Nanobody variants against an Acetobacter type III secretion protein

A largely helical surface that mixes hydrocarbon, polar and charged side chains poses a problem of balance. Covering nonpolar atoms generally favors association, but any polar group stripped of water along the way needs a new partner. Here the surface belongs to a type III secretion protein from Acetobacter, possibly a single domain of it, and the binder is a nanobody.

Target sequence: MTMPAALPPTVQMIQSMHSSHLQLRLPALRRETILRLQACTRLTGKLSDLFPSETFQQPPAAQTACEALASQTSHVIMQAGYRMSALTYWRELAKHVDKHSVTLIDSALGAELRLSAIRLGAQLAGHSPSPLTSPPTSTSPTEPQVLIRTLTDFAHSCLARWHMTLRAEYRPVARLKLPATNLPQAAAGHFDPVILYVAQEITGHV

Starting nanobody: QVQLVESGGGLVQAGGSLRLSCAASGSLSDFPRTGWYRQAPGKQRELVAAINIMGQEEYADSVKGRFTLSRDNAKNTVYLQMNSLKPEDTAVYYCNVKDDRDYWGQGTQVTVSS

The two are predicted to dock like this:
């Protein structure tokens, strides 16, 4: 079996970071041009010049699933945030059973995320100890649009918490995987178990 | 209520490129799903490309690798970059935003000559 060649760390970081960091530094370029440049291995040396040289220092080997998550692409990490949120709000997702609400939620989040979160959430709620805790608010949004916004905001709060709890060597790498805008208020620490659970699921790290 | 303003259609030779734009009222990052559909004469409206709130993208098989959807939240605009255009891409292109219901632009004609 032939092992694929590893990309150089600079190339890997440029190609896996959230594109908004490149956009911020190249404001005159169209977004589709940014995406094309980001994918181009030949130009990564020039793109890396937009950042301080220490940006691309590799952290030590990952020791936890949350650290292993930092090596994933920005797309995978953002999806992880939505999975953390959907698992936390699995009961609220399960309450929206009418065709209109299901169609809207699935258009926003994908049916796989909604259905798997309901199924897995119910299963995990019965575990001892459970990685799940009650959502940060006790409100039951009656409008599916409100639920979608609530899930989105909490996804970003979970990723902010994930970033905050990483060892100092991992925070710069992880920061570049999240949107360049200011991070929102981090989720409370009692959500660390669901954050860890999703990081383990995605990375396979024990 | 969402208002959609489209631009960028026109006539282009096969192999050429066009960039469609759709400016929306309100914040595009808050809409569940945003994208582009097209309708050729005598055919049903079909999905071309869409992006959901999670950033998952969907493309029609016939446009994969040639078309790129992007969203500029600062400008509240969604774009469709169309490269390597073929005569089969000739259609009216519609911007679509899904919120409490589907909202549609008026459409912009794209014509690809051989």
């Amino acid at each position: 079996m032939t092992m694929p060649a590893a990309l150089p760390p600079t190339v890997q970081m440029i190609q896996s970071m959230h594109s908004s960091h490149l956009q911020l530094r190249l404001p005159a370029l169209r977004r589709e041009t940014i995406l094309r440049l980001q994918a181009c291995t030949r130009l990564t040396g020039k793109l890396s010049d937009l950042f301080p040289s220490e940006t691309f220092q590799q952290p030590p080997a990952a020791q936890t699933a949350c650290e292993a998550l930092a090596s994933q692409t920005s797309h995978v990490i953002m999806q992880a945030g939505y999975r953390m949120s959907a698992l936390t709000y699995w009961r609220e997702l399960a309450k929206h059973v009418d065709k209109h609400s299901v169609t809207l939620i699935d258009s926003a989040l994908g049916a796989e995320l909604r259905l798997s979160a309901i199924r897995l959430g119910a299963q995990l709620a019965g575990h001892s100890p459970s990685p799940l805790t009650s959502p940060p608010t006790s409100t039951s949004p009656t409008e599916p649009q409100v639920l979608i916004r609530t899930l989105t905001d909490f996804a970003h709060s979970c990723l902010a918490r994930w970033h905050m709890t990483l060892r100092a060597e991992y925070r710069p790498v992880a920061r570049l995987k999240l949107p360049a805008t200011n991070l929102p208020q981090a989720a409370a620490g009692h959500f660390d178990p669901v954050i860890l659970y999703v990081a383990q699921e995605i990375t396979g790290h024990v | 209520q969402v208002q959609l303003v489209e631009s960028g259609g026109g006539l282009v030779q096969a192999g050429g490129s066009l960039r469609l734009s759709c400016a929306a009222s309100g914040s595009l990052s808050d809409f569940p799903r945003t994208g582009w559909y097209r309708q050729a004469p005598g055919k049903q409206r079909e999905l071309v490309a869409a992006i959901n709130i999670m950033g998952q993208e969907e493309y029609a098989d016939s446009v994969k690798g040639r078309f790129t959807l992007s969203r500029d939240n600062a400008k509240n605009t969604v774009y469709l970059q169309m490269n390597s255009l073929k005569p089969e891409d000739t259609a009216v292109y519609y911007c679509n935003v899904k919120d409490d219901r589907d909202y549609w632009g008026q459409g912009t004609q794209v014509t690809v000559s051989s």

All structures and outcomes here are computed, and none is measured. Residues are numbered sequentially along each chain, without an antibody numbering scheme. A script chooses the mutations, all in the binder, and applies them to the best design so far. The starting design has no reliably predicted position on the target.

The first variant changes R to T at position 33 in CDR1 and I to M at position 53 in CDR2, which leaves the nanobody a weaker predicted binder. One loop loses a positive charge and the other gains a flexible side chain. Neither design docks convincingly, so contacts cannot explain the loss.

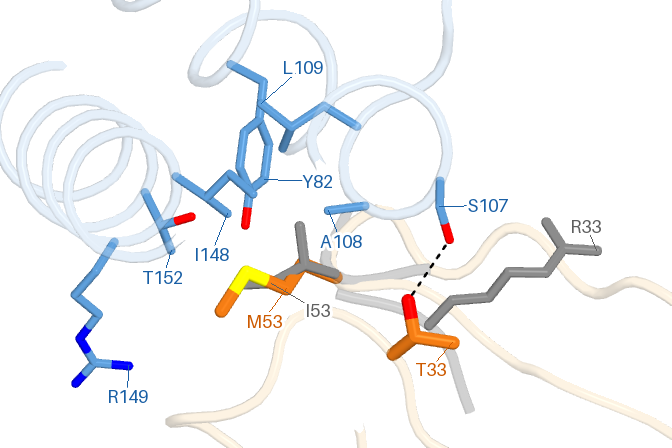
R to T at 33 and I to M at 53 near target Y82, A108 and R149, with old side chains gray, new ones orange and target residues blue. Only one of the repeated predictions is pictured each time, with dashes for its possible hydrogen bonds; some don't hold up in repeat predictions, and the text doesn't count them.

The variant with M to K at position 54 in CDR2 and D to Y at position 100 in CDR3, modelled with the target, is seemingly a weaker binder. A charge replaces a nonpolar chain, a ring replaces an acid, and the placement stays uncertain.

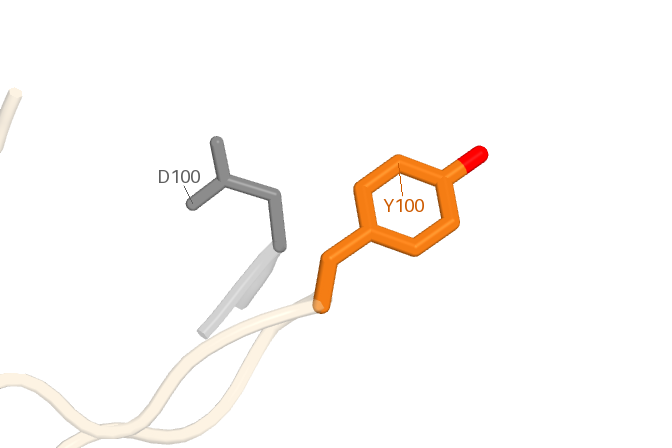
D to Y at 100, with the old binder laid onto the new pose and no target residue close enough to draw.

After D to Y at position 30 and P to S at position 32, both in CDR1, the binder is expected to lose affinity relative to the best design so far. Removing proline may loosen the loop, but there is no dependable pose to check this against.

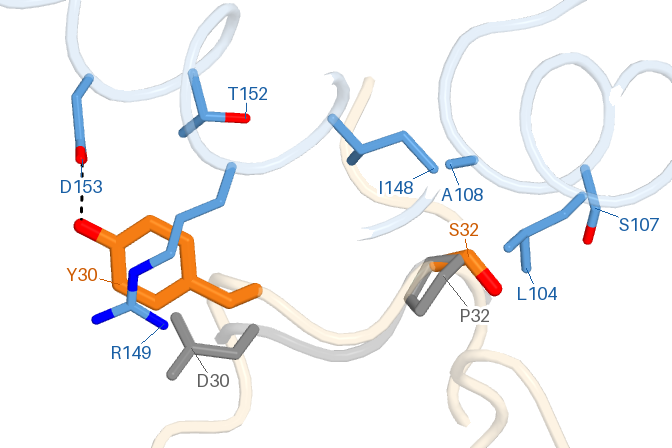
D to Y at 30 and P to S at 32, with target L104, A108 and R149.

Changing D to L at position 30 and P to T at position 32 also leaves a weaker predicted binder. Leucine offers hydrocarbon in place of charge, yet the binding position remains unresolved.

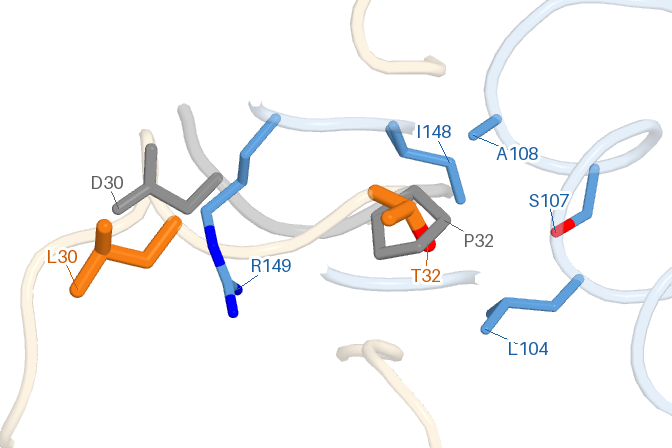
D to L at 30 and P to T at 32, with target L104, I148 and R149.

The variant with M to L at position 54 and D to L at position 100 appears weaker when modelled. Placing leucine in both CDR2 and CDR3 yields no trustworthy contacts.

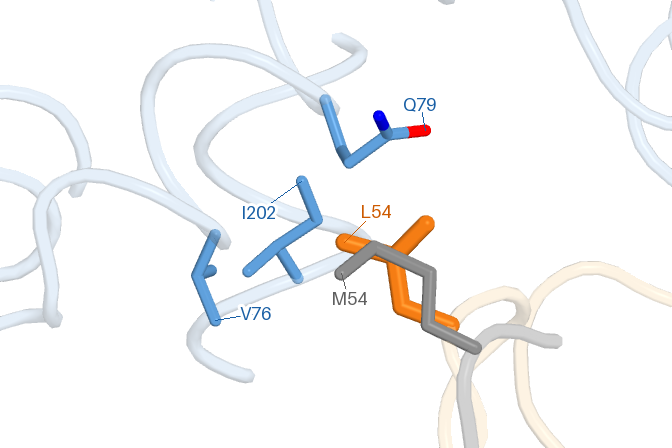
M to L at 54 near target V76, Q79 and I202, with the old binder laid onto the new pose.

After R to W at position 33, predicted affinity falls. This isolates the exchange of a flexible cation for a broad aromatic ring, though the complex is too uncertain to supply a reason.

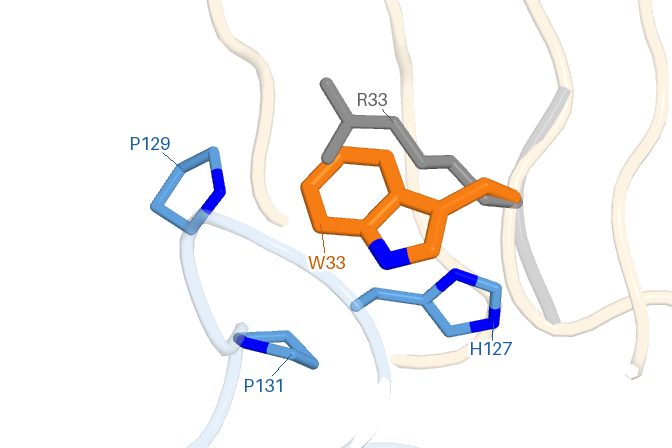
R to W at 33 near target H127, P129 and P131, with the old binder superposed on the new pose.

Mutating R to S at position 33 and I to S at position 53 leaves the nanobody weaker by prediction. Both side chains become small and polar, and there is still no clear docking to interpret.

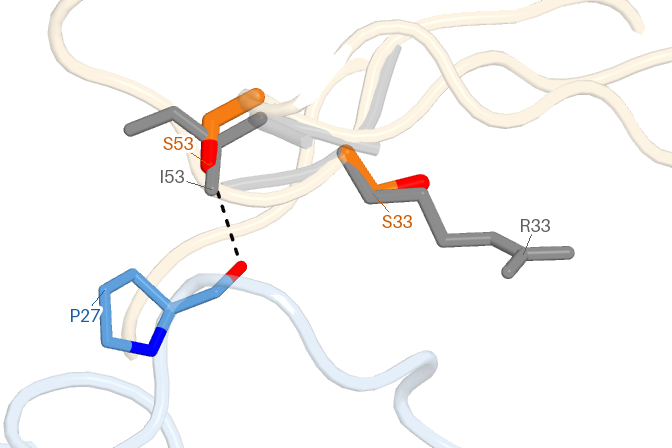
R to S at 33 and I to S at 53 with target P27, the old binder overlaid on the new pose.

The variant with K to Y at position 98 in CDR3 is seemingly a weaker binder in the model. Trading an amine for a phenol does not settle the pose, and the starting design remains the best so far.

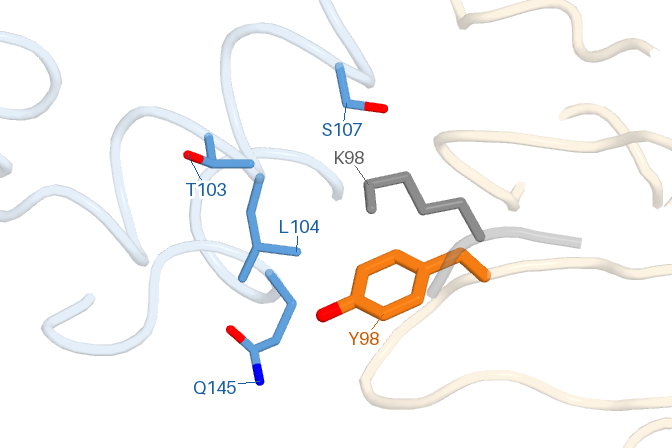
K to Y at 98, with target T103, L104, S107 and Q145.

After M to I at position 54 and D to E at position 100, the binder shows a predicted gain in affinity, and both mutations carry forward. A credible pose now emerges. Binder I54 rests against target Y82 and L109, while its backbone hydrogen-bonds to target Q79. A compact, branched hydrocarbon plausibly suits this nonpolar patch. Binder E100 lies against target Q145 but also near target E143, a potentially repulsive neighbor. Neither mutation can take the credit alone.

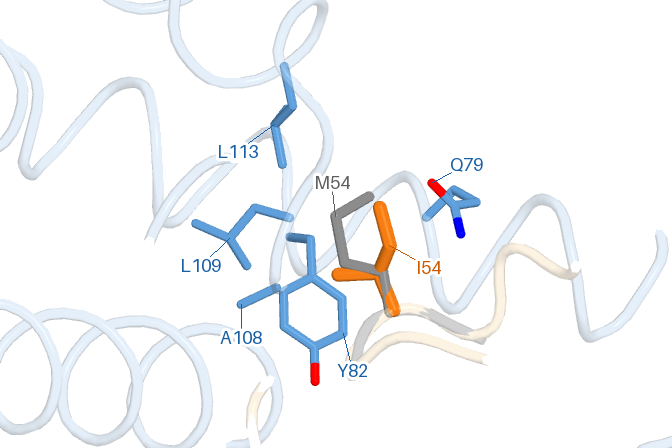
M to I at 54, with target Q79, Y82 and L109.

Changing Q to Y at position 56 in CDR2 leaves a far weaker predicted binder. The glutamine only grazes target L109 and G110, yet with tyrosine the defined pose is lost. The ring may lack room, although such light contacts do not explain so large a loss.

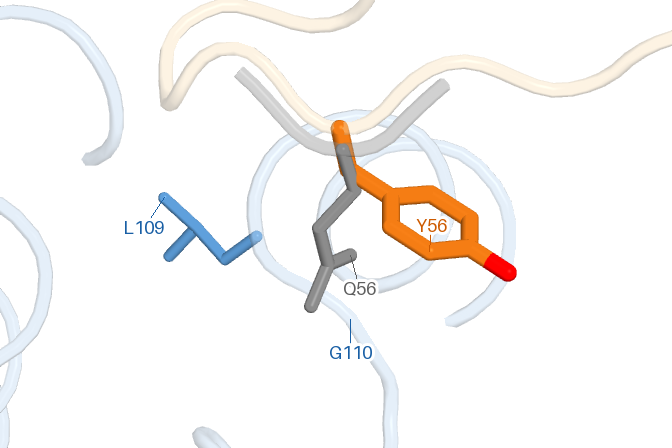
Q to Y at 56, with target L109 and G110.

The variant with R to A at position 33 and I to M at position 54 is modelled as about equally good, and is not kept. Binder R33 touches target S107, whereas A33 touches target A108. Binder M54 lies against target Q79 without the hydrogen bond or nonpolar contacts of I54. The pose differs, so the tie may reflect another way of docking more than interchangeable side chains.

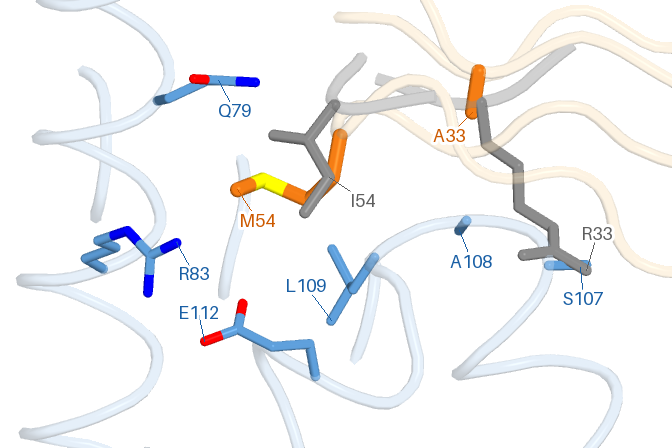
R to A at 33 and I to M at 54 near target Q79, S107 and A108, with the old binder laid onto the new pose.

After P to L at position 32 and I to L at position 54, a large loss in affinity is predicted. Binder P32 had covered target L104 and A108, and I54 target Y82 and L109, but the variant has no reliable placement. Both replacements are nonpolar, which suggests a problem of shape or loop conformation.

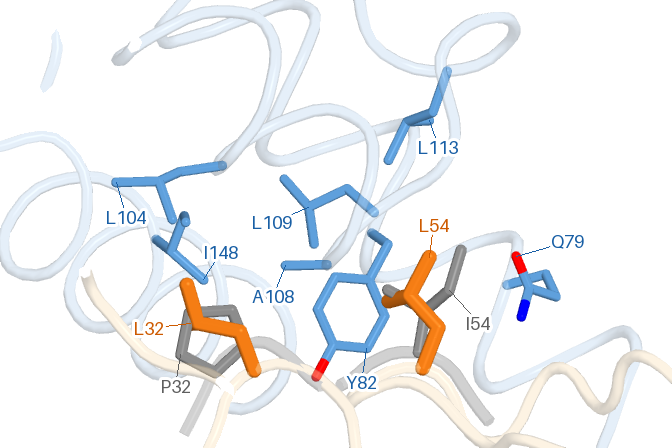
P to L at 32 and I to L at 54, with target Y82, L104, A108 and L109.

Mutating D to Q at position 30 and P to F at position 32 makes a stronger predicted binder, and both mutations are kept. Binder D30's salt bridge to target R149 gives way to a hydrogen bond from the Q30 backbone. Binder F32 retains proline's contacts with target L104 and A108 and extends to Q145, I148 and R149. The ring's wider coverage may outweigh the lost ion pair, though the two mutations are not separated.

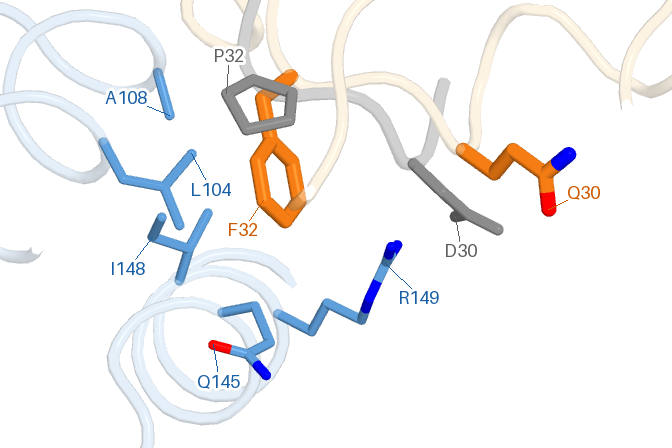
D to Q at 30 and P to F at 32, with target L104, A108, Q145, I148 and R149.

The variant with F to P at position 32 and I to L at position 54 seems far weaker when modelled. It removes the broadly packed ring, moves the branch point beside target Y82 and L109, and no longer docks clearly. Proline at 32 was compatible with a defined pose earlier, so suspicion falls partly on L54, although that earlier design also had D30.

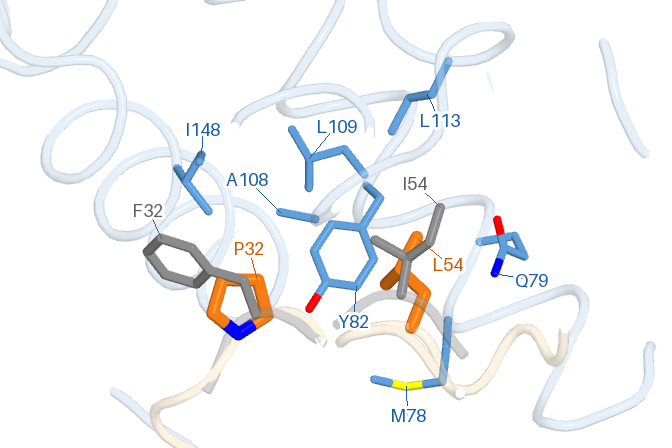
F to P at 32 and I to L at 54 near target Y82, L109 and I148, with the variant laid onto the earlier design's pose.

After F to Y at position 32 and I to V at position 53, expected affinity drops far below that of the best design so far. Binder I53 had touched target A108 and T152, with its backbone hydrogen-bonded to target Y82 and the A108 backbone. The pose now becomes uncertain. Tyrosine may push a hydroxyl into the snug surroundings of F32, valine may be too short, or both.

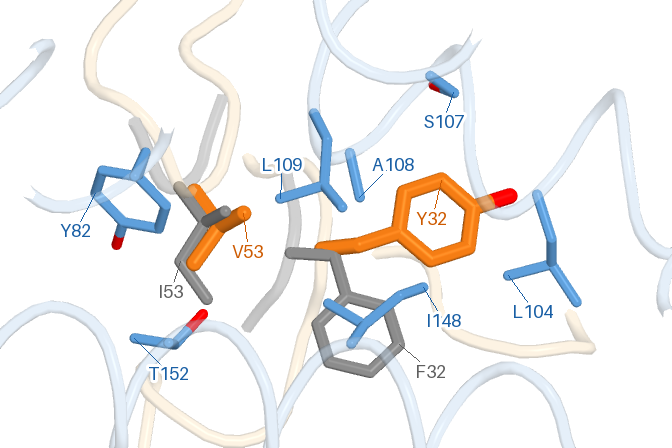
F to Y at 32 and I to V at 53, with target Y82, A108, I148 and T152.

Changing K to L at position 98 leaves the nanobody a far stronger predicted binder, and the mutation stays. Lysine lay against target S107, while leucine meets target L104, which binder F32 also touches. This probably extends the nonpolar cluster and avoids partly burying a charge. Tyrosine also removed that charge and fared worse, so shape may matter, although it was tried in the starting background.

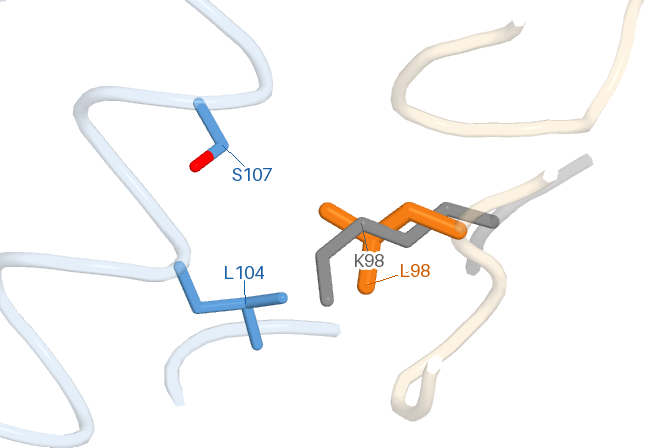
K to L at 98, with target L104 and S107.

The best design overall carries Q30, F32, I54, L98 and E100. It is predicted to bind far better than the start, with a confidently modelled interface.

Final nanobody: QVQLVESGGGLVQAGGSLRLSCAASGSLSQFFRTGWYRQAPGKQRELVAAINIIGQEEYADSVKGRFTLSRDNAKNTVYLQMNSLKPEDTAVYYCNVLDERDYWGQGTQVTVSS

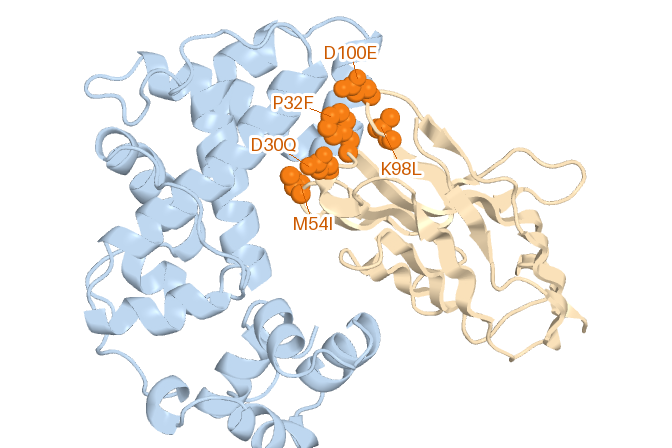
The whole final complex, with the target pale blue, the binder pale orange and side chains that differ from the start as orange spheres.

The predictions favor a closely fitted nonpolar core. Phenylalanine at binder position 32 spans target L104, A108 and I148, leucine at 98 joins it on L104, and isoleucine at 54 covers target Y82 and L109. Binder N52 and I53 pack against target A108 and hydrogen-bond to its backbone.

Around this core, the favored design supplies polar partners. Target R149 meets the binder's Q30 backbone and acidic D99, and target Q145 meets binder E100. Binder framework residue R19 forms a salt bridge with target E32, despite the like charge of nearby target R30. The separate contributions of these contacts are untested.

The predictions disfavor tyrosine at binder position 56 and, in the starting background, tryptophan at 33 or tyrosine at 98. They also disfavor every combination tried with leucine at 54, and tyrosine at 32 paired with valine at 53. Even conservative mutations in the core can carry a large predicted cost, so side-chain shape appears to matter alongside hydrophobicity.